A phenylalanine on one helix of the target, an MltR family transcriptional regulator from Betaproteobacteria, sits amid the site that the starting nanobody covers. Nothing here was measured: all structures and effects on binding are a model's predictions.

Target: MALPENIDFRQINDLIGAFNKESDRGAAILAGSFLEHYLGVYLQSKTVDAKVAEKLFGAMGPLATFSQRVAVAYAFGFIDKELYRNIELIRKIRNYFAHHPFEGTFESDEVKGKVLSLSTYGGSPANYSAAHARQVYVFACGVICGHFWKRMHDSSEKNDEARAGGAQSM

Starting binder: QVQLVESGGGLVQAEGSLRLSCLVSGDIGFFYLLGWYRQAPGKQREFVARIFFNDATYYADSVRGRFTISKDNSKKTLYLQMGSLQPEDTAVYYCRLESDESYWGQGTQVTVSS

Predicted starting complex, target first:
Amino acid sequence: MALPENIDFRQINDLIGAFNKESDRGAAILAGSFLEHYLGVYLQSKTVDAKVAEKLFGAMGPLATFSQRVAVAYAFGFIDKELYRNIELIRKIRNYFAHHPFEGTFESDEVKGKVLSLSTYGGSPANYSAAHARQVYVFACGVICGHFWKRMHDSSEKNDEARAGGAQSM
Amino acid sequence: QVQLVESGGGLVQAEGSLRLSCLVSGDIGFFYLLGWYRQAPGKQREFVARIFFNDATYYADSVRGRFTISKDNSKKTLYLQMGSLQPEDTAVYYCRLESDESYWGQGTQVTVSS
Repeated sequence: MALPENIDFRQINDLIGAFNKESDRGAAILAGSFLEHYLGVYLQSKTVDAKVAEKLFGAMGPLATFSQRVAVAYAFGFIDKELYRNIELIRKIRNYFAHHPFEGTFESDEVKGKVLSLSTYGGSPANYSAAHARQVYVFACGVICGHFWKRMHDSSEKNDEARAGGAQSM
Repeated sequence: QVQLVESGGGLVQAEGSLRLSCLVSGDIGFFYLLGWYRQAPGKQREFVARIFFNDATYYADSVRGRFTISKDNSKKTLYLQMGSLQPEDTAVYYCRLESDESYWGQGTQVTVSS
């Protein structure tokens, strides 16, 4: 099965790498917003009608925002509780940086507590550094996007196998 | 699926050097985090070093300046170059891959004698 044409993980990887050269705020907003976009792509892959789906994700639609996308994804079981928890942490970190254009930093207590709670943190509170925390946050955004891509691919294969293996082979 | 196999452990004298390898097999995707952890007898497993898919590296304070983590994507191999080894570095060293799931190797013993 070929990868979906509208998803290019090499471009995503290069984009995230380039934004790692930015300020804490720049990196956090762009990486978090990339996850918001990919969550939309994932949810759209669960719809049956492309024209209706476009209306859902448009500026005035019920899935226009990060918060709406996360809530619907969890409420309908498209993501489990652990993934929901991690995406909510990312969303809140991005919102922190959006609201602190001059003073936003991974050193802040508000951000620190959330980064320490990410499944990908992998260290102790005693070893916290803002540079590491920023890299963990950007990595978490990227790996969750990769998880959505894998779920879209695996779901497509499962649906194809179920149709091919069930009714037709009998 | 994904498998991690460590090698390169052994007995070495204090102030000596040793290079660990971890061969990664299977499809690990684009977004991954490779790392080394260690566990001394009677102690909790602790972080040593990690390298992100974009080559960013981070080290525990206890090994900074003495250990170097690196990877060779073409050989699908993670390395840990350990220098200025001390008896306190004696442990089983584990390779770890984090992606959509987390994977551990079986470990390789490093023993540093005085």

Numbering is sequential along each chain, not by an antibody scheme. That phenylalanine is target Phe139, met by binder Leu33, Phe52 and Phe53. Below, residues belong to the binder unless marked as the target's, and each variant is made from and compared with the incumbent, the best design so far.

## Variant 1

Leu33 in CDR1 rests on target Phe139, and Ala56 in CDR2 on target Gln135. How does Leu33Gln + Ala56Pro affect the bound state?

The modelled complex is greatly destabilised. Both contacts persist, and Gln33 hydrogen-bonds to the backbone of target Thr120. Burying an amide or constraining the loop with proline may outweigh that bond.

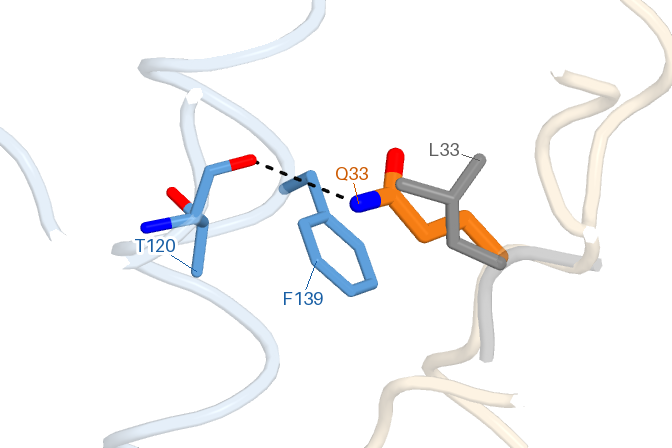
Leu33Gln, with the old side chain gray, the new one orange, and target Thr120 and Phe139 blue. Each close-up shows one of several predicted models, with close polar atoms joined by dashes; the description keeps to bonds found in a majority of the models.

## Variant 2

In CDR3, Glu98 grazes target Ser119, Thr120 and Phe139, while Asp100 forms a salt bridge with target Lys150. What does Glu98Ile + Asp100Tyr do to the interaction?

It tightens the predicted interaction, and both changes carry forward. Ile98 lies against target Phe139, and Tyr100 against target His147 and Lys150. Together, the added packing probably repays the lost salt bridge.

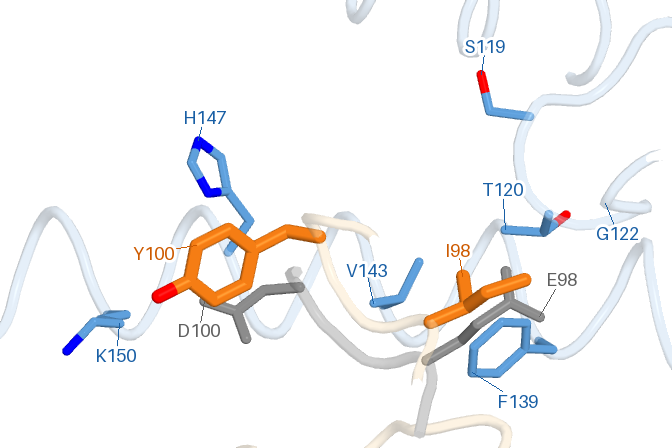
Glu98Ile + Asp100Tyr with target Phe139, His147 and Lys150.

## Variant 3

In CDR2, Arg50 hydrogen-bonds to target His132 and the backbone of target Tyr121; Phe52 covers target His132, Gln135, Val136 and Phe139. Is Arg50Asp + Phe52Leu likely to reinforce the interaction?

No, it is predicted to undermine it severely. Asp50 scarcely reaches the target, and Leu52 retains only target Gln135 and Phe139. Both side chains may be too short.

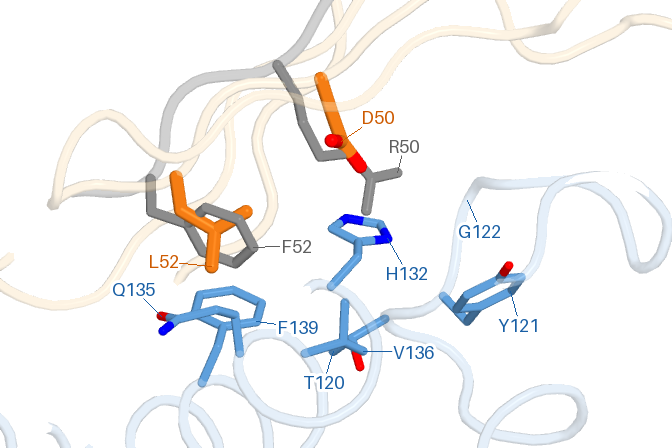
Arg50Asp + Phe52Leu with target Tyr121, His132 and Phe139.

## Variant 4

Tyr58 in CDR2 leans on target His132. Is the Tyr58Gln variant a stronger binder?

No, it is predicted to be much weaker. Gln58 hydrogen-bonds to that histidine, but the binder shifts and Arg50 loses its bond to target Tyr121. A polar contact apparently cannot replace the ring.

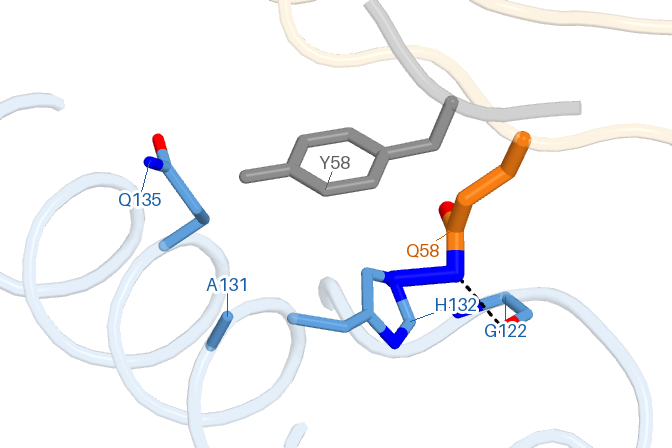
Tyr58Gln with target Ala131, His132 and Gln135.

## Variant 5

Tyr58Ile puts a branched hydrocarbon in place of the ring beside target His132. Does it bind better or worse than the incumbent?

Far worse, by prediction. No reliable binding arrangement emerges, suggesting that hydrophobicity alone is insufficient here.

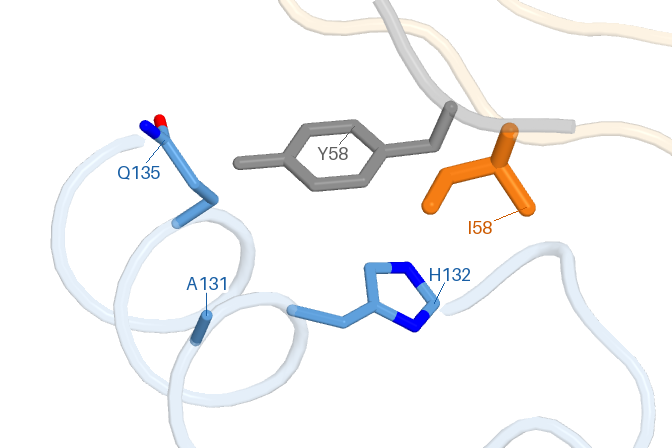
Tyr58Ile with target Ala131, His132 and Gln135.

## Variant 6

Thr57 in CDR2 has no lasting target contact, while Tyr58 touches target His132. Is Thr57Ala + Tyr58Phe going to bind worse?

No, predicted binding is about equal, and the incumbent stays. Ala57 remains out of contact, and Phe58 meets target Ala131, His132 and Gln135. The hydroxyl seems dispensable.

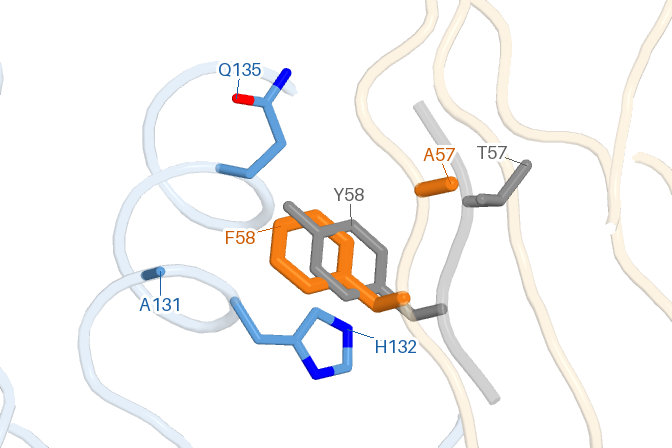
Thr57Ala + Tyr58Phe with target Ala131, His132 and Gln135.

## Variant 7

Phe52 spans the target helix from His132 to Phe139, and neighbouring Phe53 touches target Asn13 and Phe139. How does Phe52Leu + Phe53Tyr affect the bound state?

It is strongly destabilised in the model. Tyr53 keeps the old contacts, but Leu52 holds only target Phe139, and Arg50 loses its bond to target Tyr121. Reduced coverage at 52 is the likelier cause.

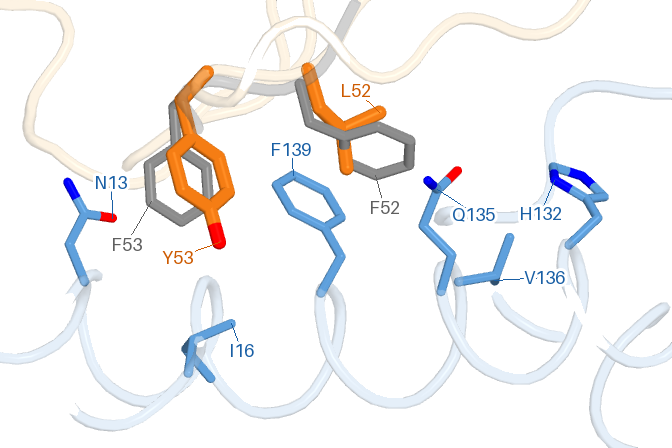
Phe52Leu + Phe53Tyr with target Asn13, Val136 and Phe139.

## Variant 8

Leu33 and Phe53 share target Phe139, with Phe53 also reaching target Asn13. What does Leu33Ala + Phe53Asn do to the interaction?

It loosens the computed interaction. Ala33 still touches target Phe139, but Asn53 leaves it and hydrogen-bonds to target Asn13. Asn54 and Ala56 also lose target Gln135. Thinner hydrophobic cover may be responsible.

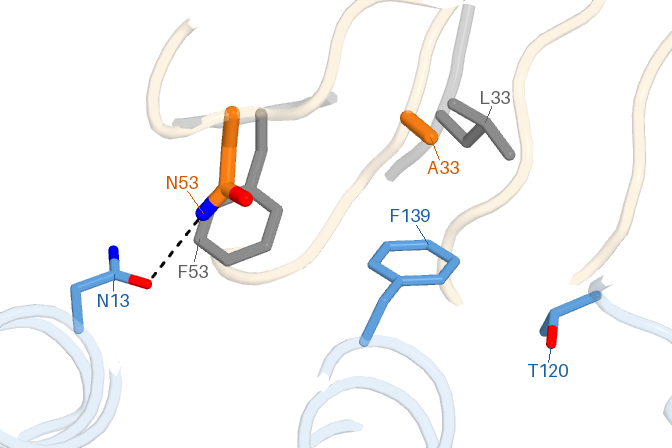
Leu33Ala + Phe53Asn with target Asn13 and Phe139.

## Variant 9

Leu33Tyr enlarges a side chain lying against target Phe139. Is the interaction likely to be reinforced?

No, the model has it badly undermined. Tyr33 trades that contact for packing and a backbone hydrogen bond at target Thr120, and the binder moves. The ring probably does not fit leucine's space.

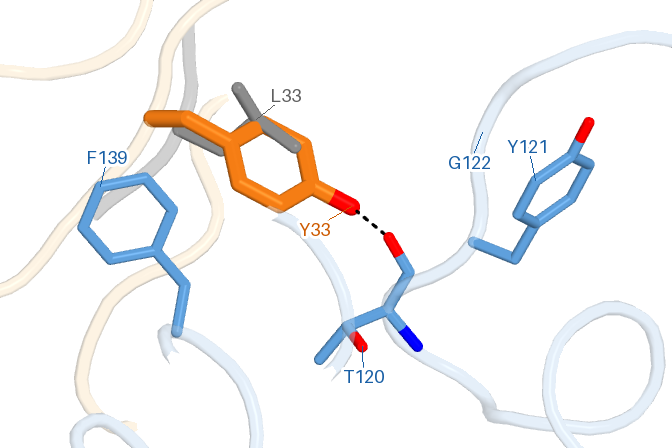
Leu33Tyr with target Thr120 and Phe139.

## Variant 10

Tyr58Thr exchanges the ring on target His132 for a short, hydroxyl-bearing side chain. Is this a stronger binder?

No, it is expected to be far weaker. The model cannot place it with confidence, which again suggests a need for a ring.

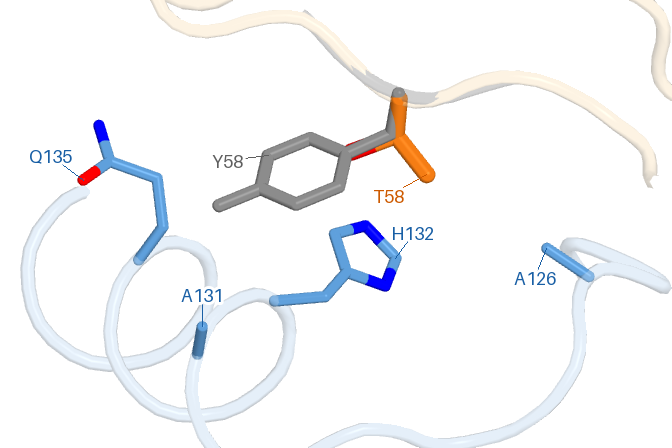
Tyr58Thr, laid onto the incumbent's pose, with target Ala131, His132 and Gln135.

## Variant 11

Phe52 and Ile98 both contact target Phe139, and Phe52 also covers target His132, Gln135 and Val136. Does Phe52His + Ile98Asn bind better or worse?

Worse; predicted binding drops sharply, leaving no dependable pose. Polar groups probably suit this hydrophobic patch poorly, though neither change is isolated.

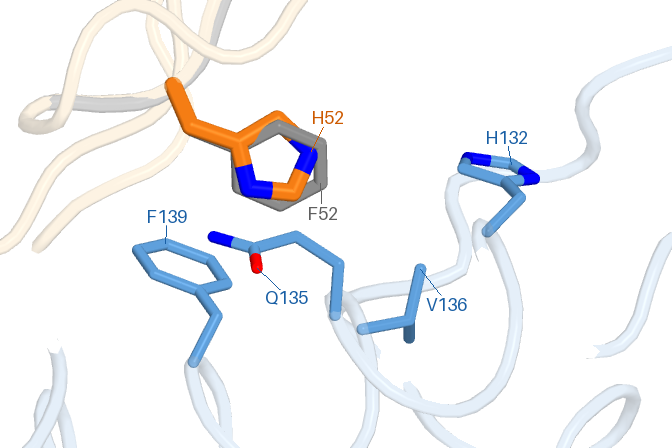
Phe52His, laid onto the incumbent's pose, with target His132, Val136 and Phe139.

## Variant 12

Asn54 in CDR2 hydrogen-bonds to target Gln135, and Tyr58 rests on target His132. Is Asn54Gln + Tyr58Gln going to bind worse?

Yes, much worse in the model. The binder shifts, Gln54 gives up that bond and meets target Ile16, and Gln58 hydrogen-bonds to target His132. Tyr58Gln was very costly alone and could explain this result.

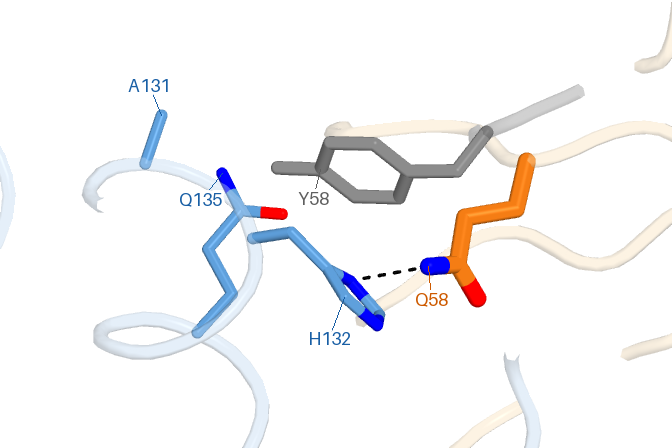
Tyr58Gln with target Ala131, His132 and Gln135.

## Variant 13

Arg50 hydrogen-bonds to target Tyr121 and His132. How does Arg50Met affect the bound state?

The predicted bound state is destabilised. Met50 touches target Gly122 but makes neither bond, and Phe52 and Phe53 lose some packing. Arginine's polar tip probably helps seat CDR2.

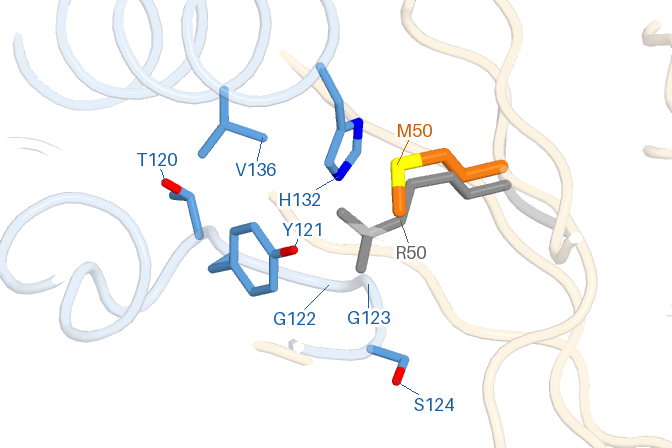
Arg50Met with target Tyr121, Gly122 and His132.

## Variant 14

Ser99 in CDR3 just brushes target Val143. What does Ser99Leu do to the interaction?

It greatly loosens the modelled interaction. Leu99 only skims target Phe9 and Val143, while the binder shifts, parting Phe52 from target Val136 and Ala56 from target Gln135. The extra bulk may displace the binder.

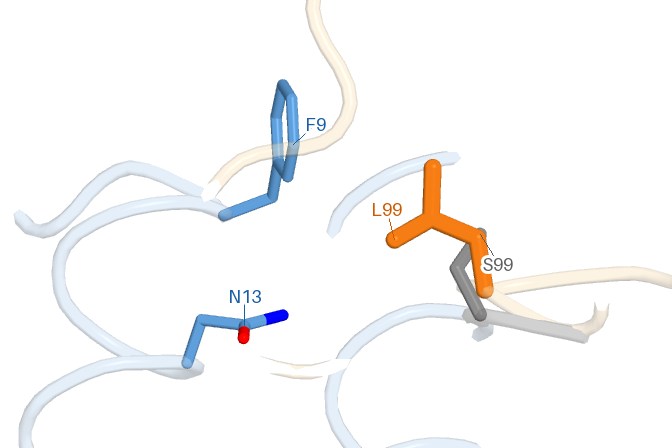
Ser99Leu, with the incumbent laid onto the new pose, beside target Phe9 and Asn13.

## Variant 15

Phe31 in CDR1 nestles among target Phe9, Phe139, Gly142 and Val143; Ile98 adjoins target Phe139. Is Phe31Ile + Ile98Val likely to reinforce the interaction?

No, it is expected to undermine it heavily. No trustworthy pose is available to explain why, but the smaller side chains may leave gaps.

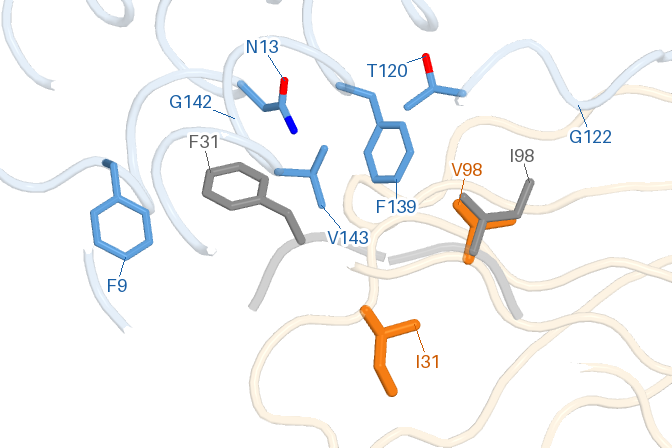
Phe31Ile + Ile98Val, laid onto the incumbent's pose, with target Phe9, Phe139 and Val143.

## Variant 16

Tyr58 touches target His132, whereas Ser102 in CDR3 makes no consistent contact. Is the Tyr58Phe + Ser102Asp variant a stronger binder?

Yes, it is predicted to be stronger and becomes the incumbent. Phe58 meets target Ala131, His132 and Gln135, Asp102 stays out of contact, and Tyr100 loses its packing against target His147. Phe58 has the same partners in variant 6 without a gain, so contacts do not explain this pair's advantage.

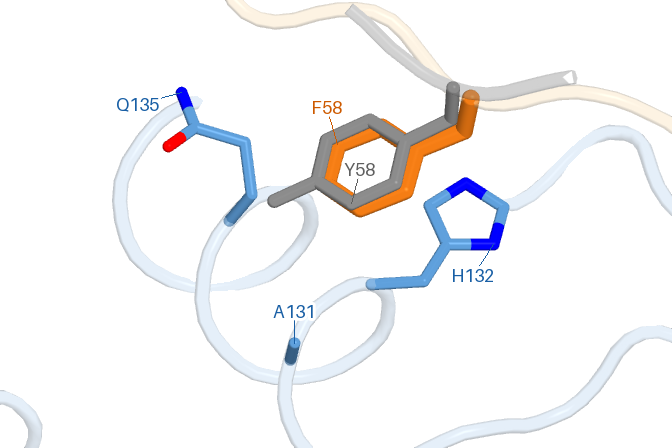
Tyr58Phe with target Ala131, His132 and Gln135.

## Variant 17

Phe52 lies across target His132, Gln135, Val136 and Phe139. Does Phe52Thr bind better or worse than the incumbent?

Worse; computed binding falls steeply, and the binder's placement becomes uncertain. Threonine is presumably too small to span this stretch of helix.

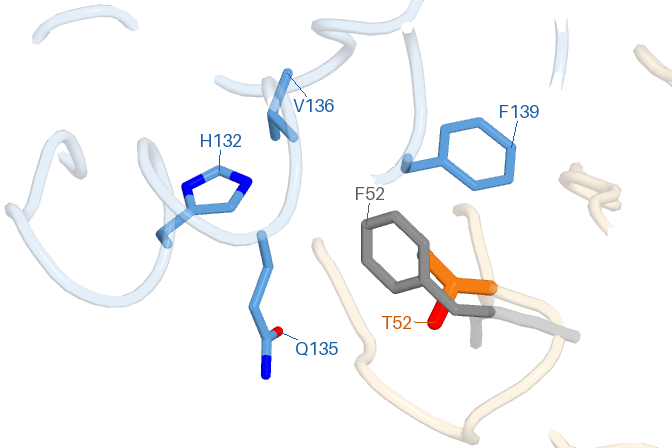
Phe52Thr, laid onto the incumbent's pose, with target His132, Val136 and Phe139.

## Variant 18

Phe53 now rests on target Phe139 alone. Is Phe53Tyr going to bind worse?

No, it is predicted to bind better, and the change is kept. Tyr53 retains that contact and adds target Ile16, perhaps through its longer reach. This points to Phe52Leu as the problem in variant 7, although the background differs.

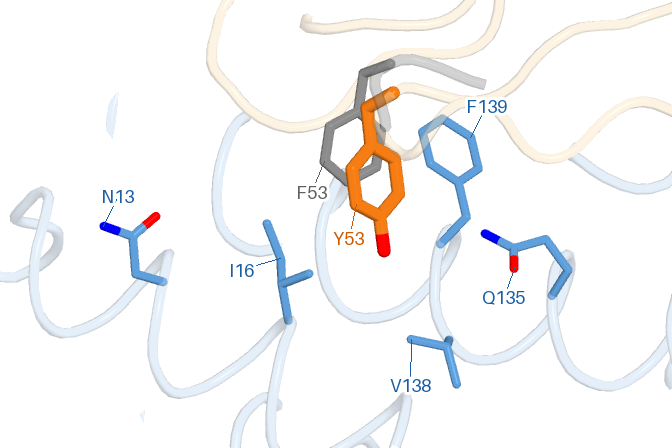
Phe53Tyr with target Ile16 and Phe139.

## What the target wants

The best design overall carries Phe53Tyr + Tyr58Phe + Glu98Ile + Asp100Tyr + Ser102Asp. Its interface is confidently modelled, and its predicted binding is far better than the starting binder's.

Final binder: QVQLVESGGGLVQAEGSLRLSCLVSGDIGFFYLLGWYRQAPGKQREFVARIFYNDATFYADSVRGRFTISKDNSKKTLYLQMGSLQPEDTAVYYCRLISYEDYWGQGTQVTVSS

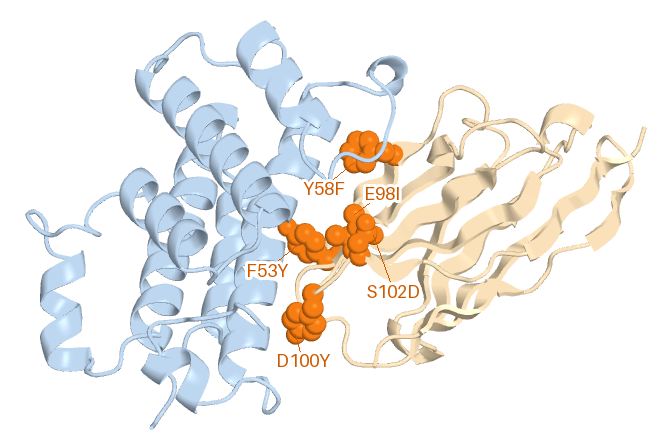
The final complex, with the target pale blue, the binder pale orange and the changed side chains as orange spheres.

The predictions favor a hydrophobic collar around target Phe139: rings at binder positions 31, 52 and 53, with Leu33 and Ile98. They also favor Arg50 bonding to target His132 and the backbone of target Thr120 and Tyr121, and a flat ring at 58 against target Ala131, His132 and Gln135. In the preferred design, Asn54 hydrogen-bonds to target Gln135, and aromatic Tyr100 lies on target Gly146, Trp149 and Lys150.

They argue against removing the ring at 52 or 58, giving up arginine's hydrogen bonds at 50, or adding bulk at 33 or 99. Variants that gain a hydrogen bond while sacrificing hydrophobic side chains are repeatedly predicted to bind worse, so preserve the packing first.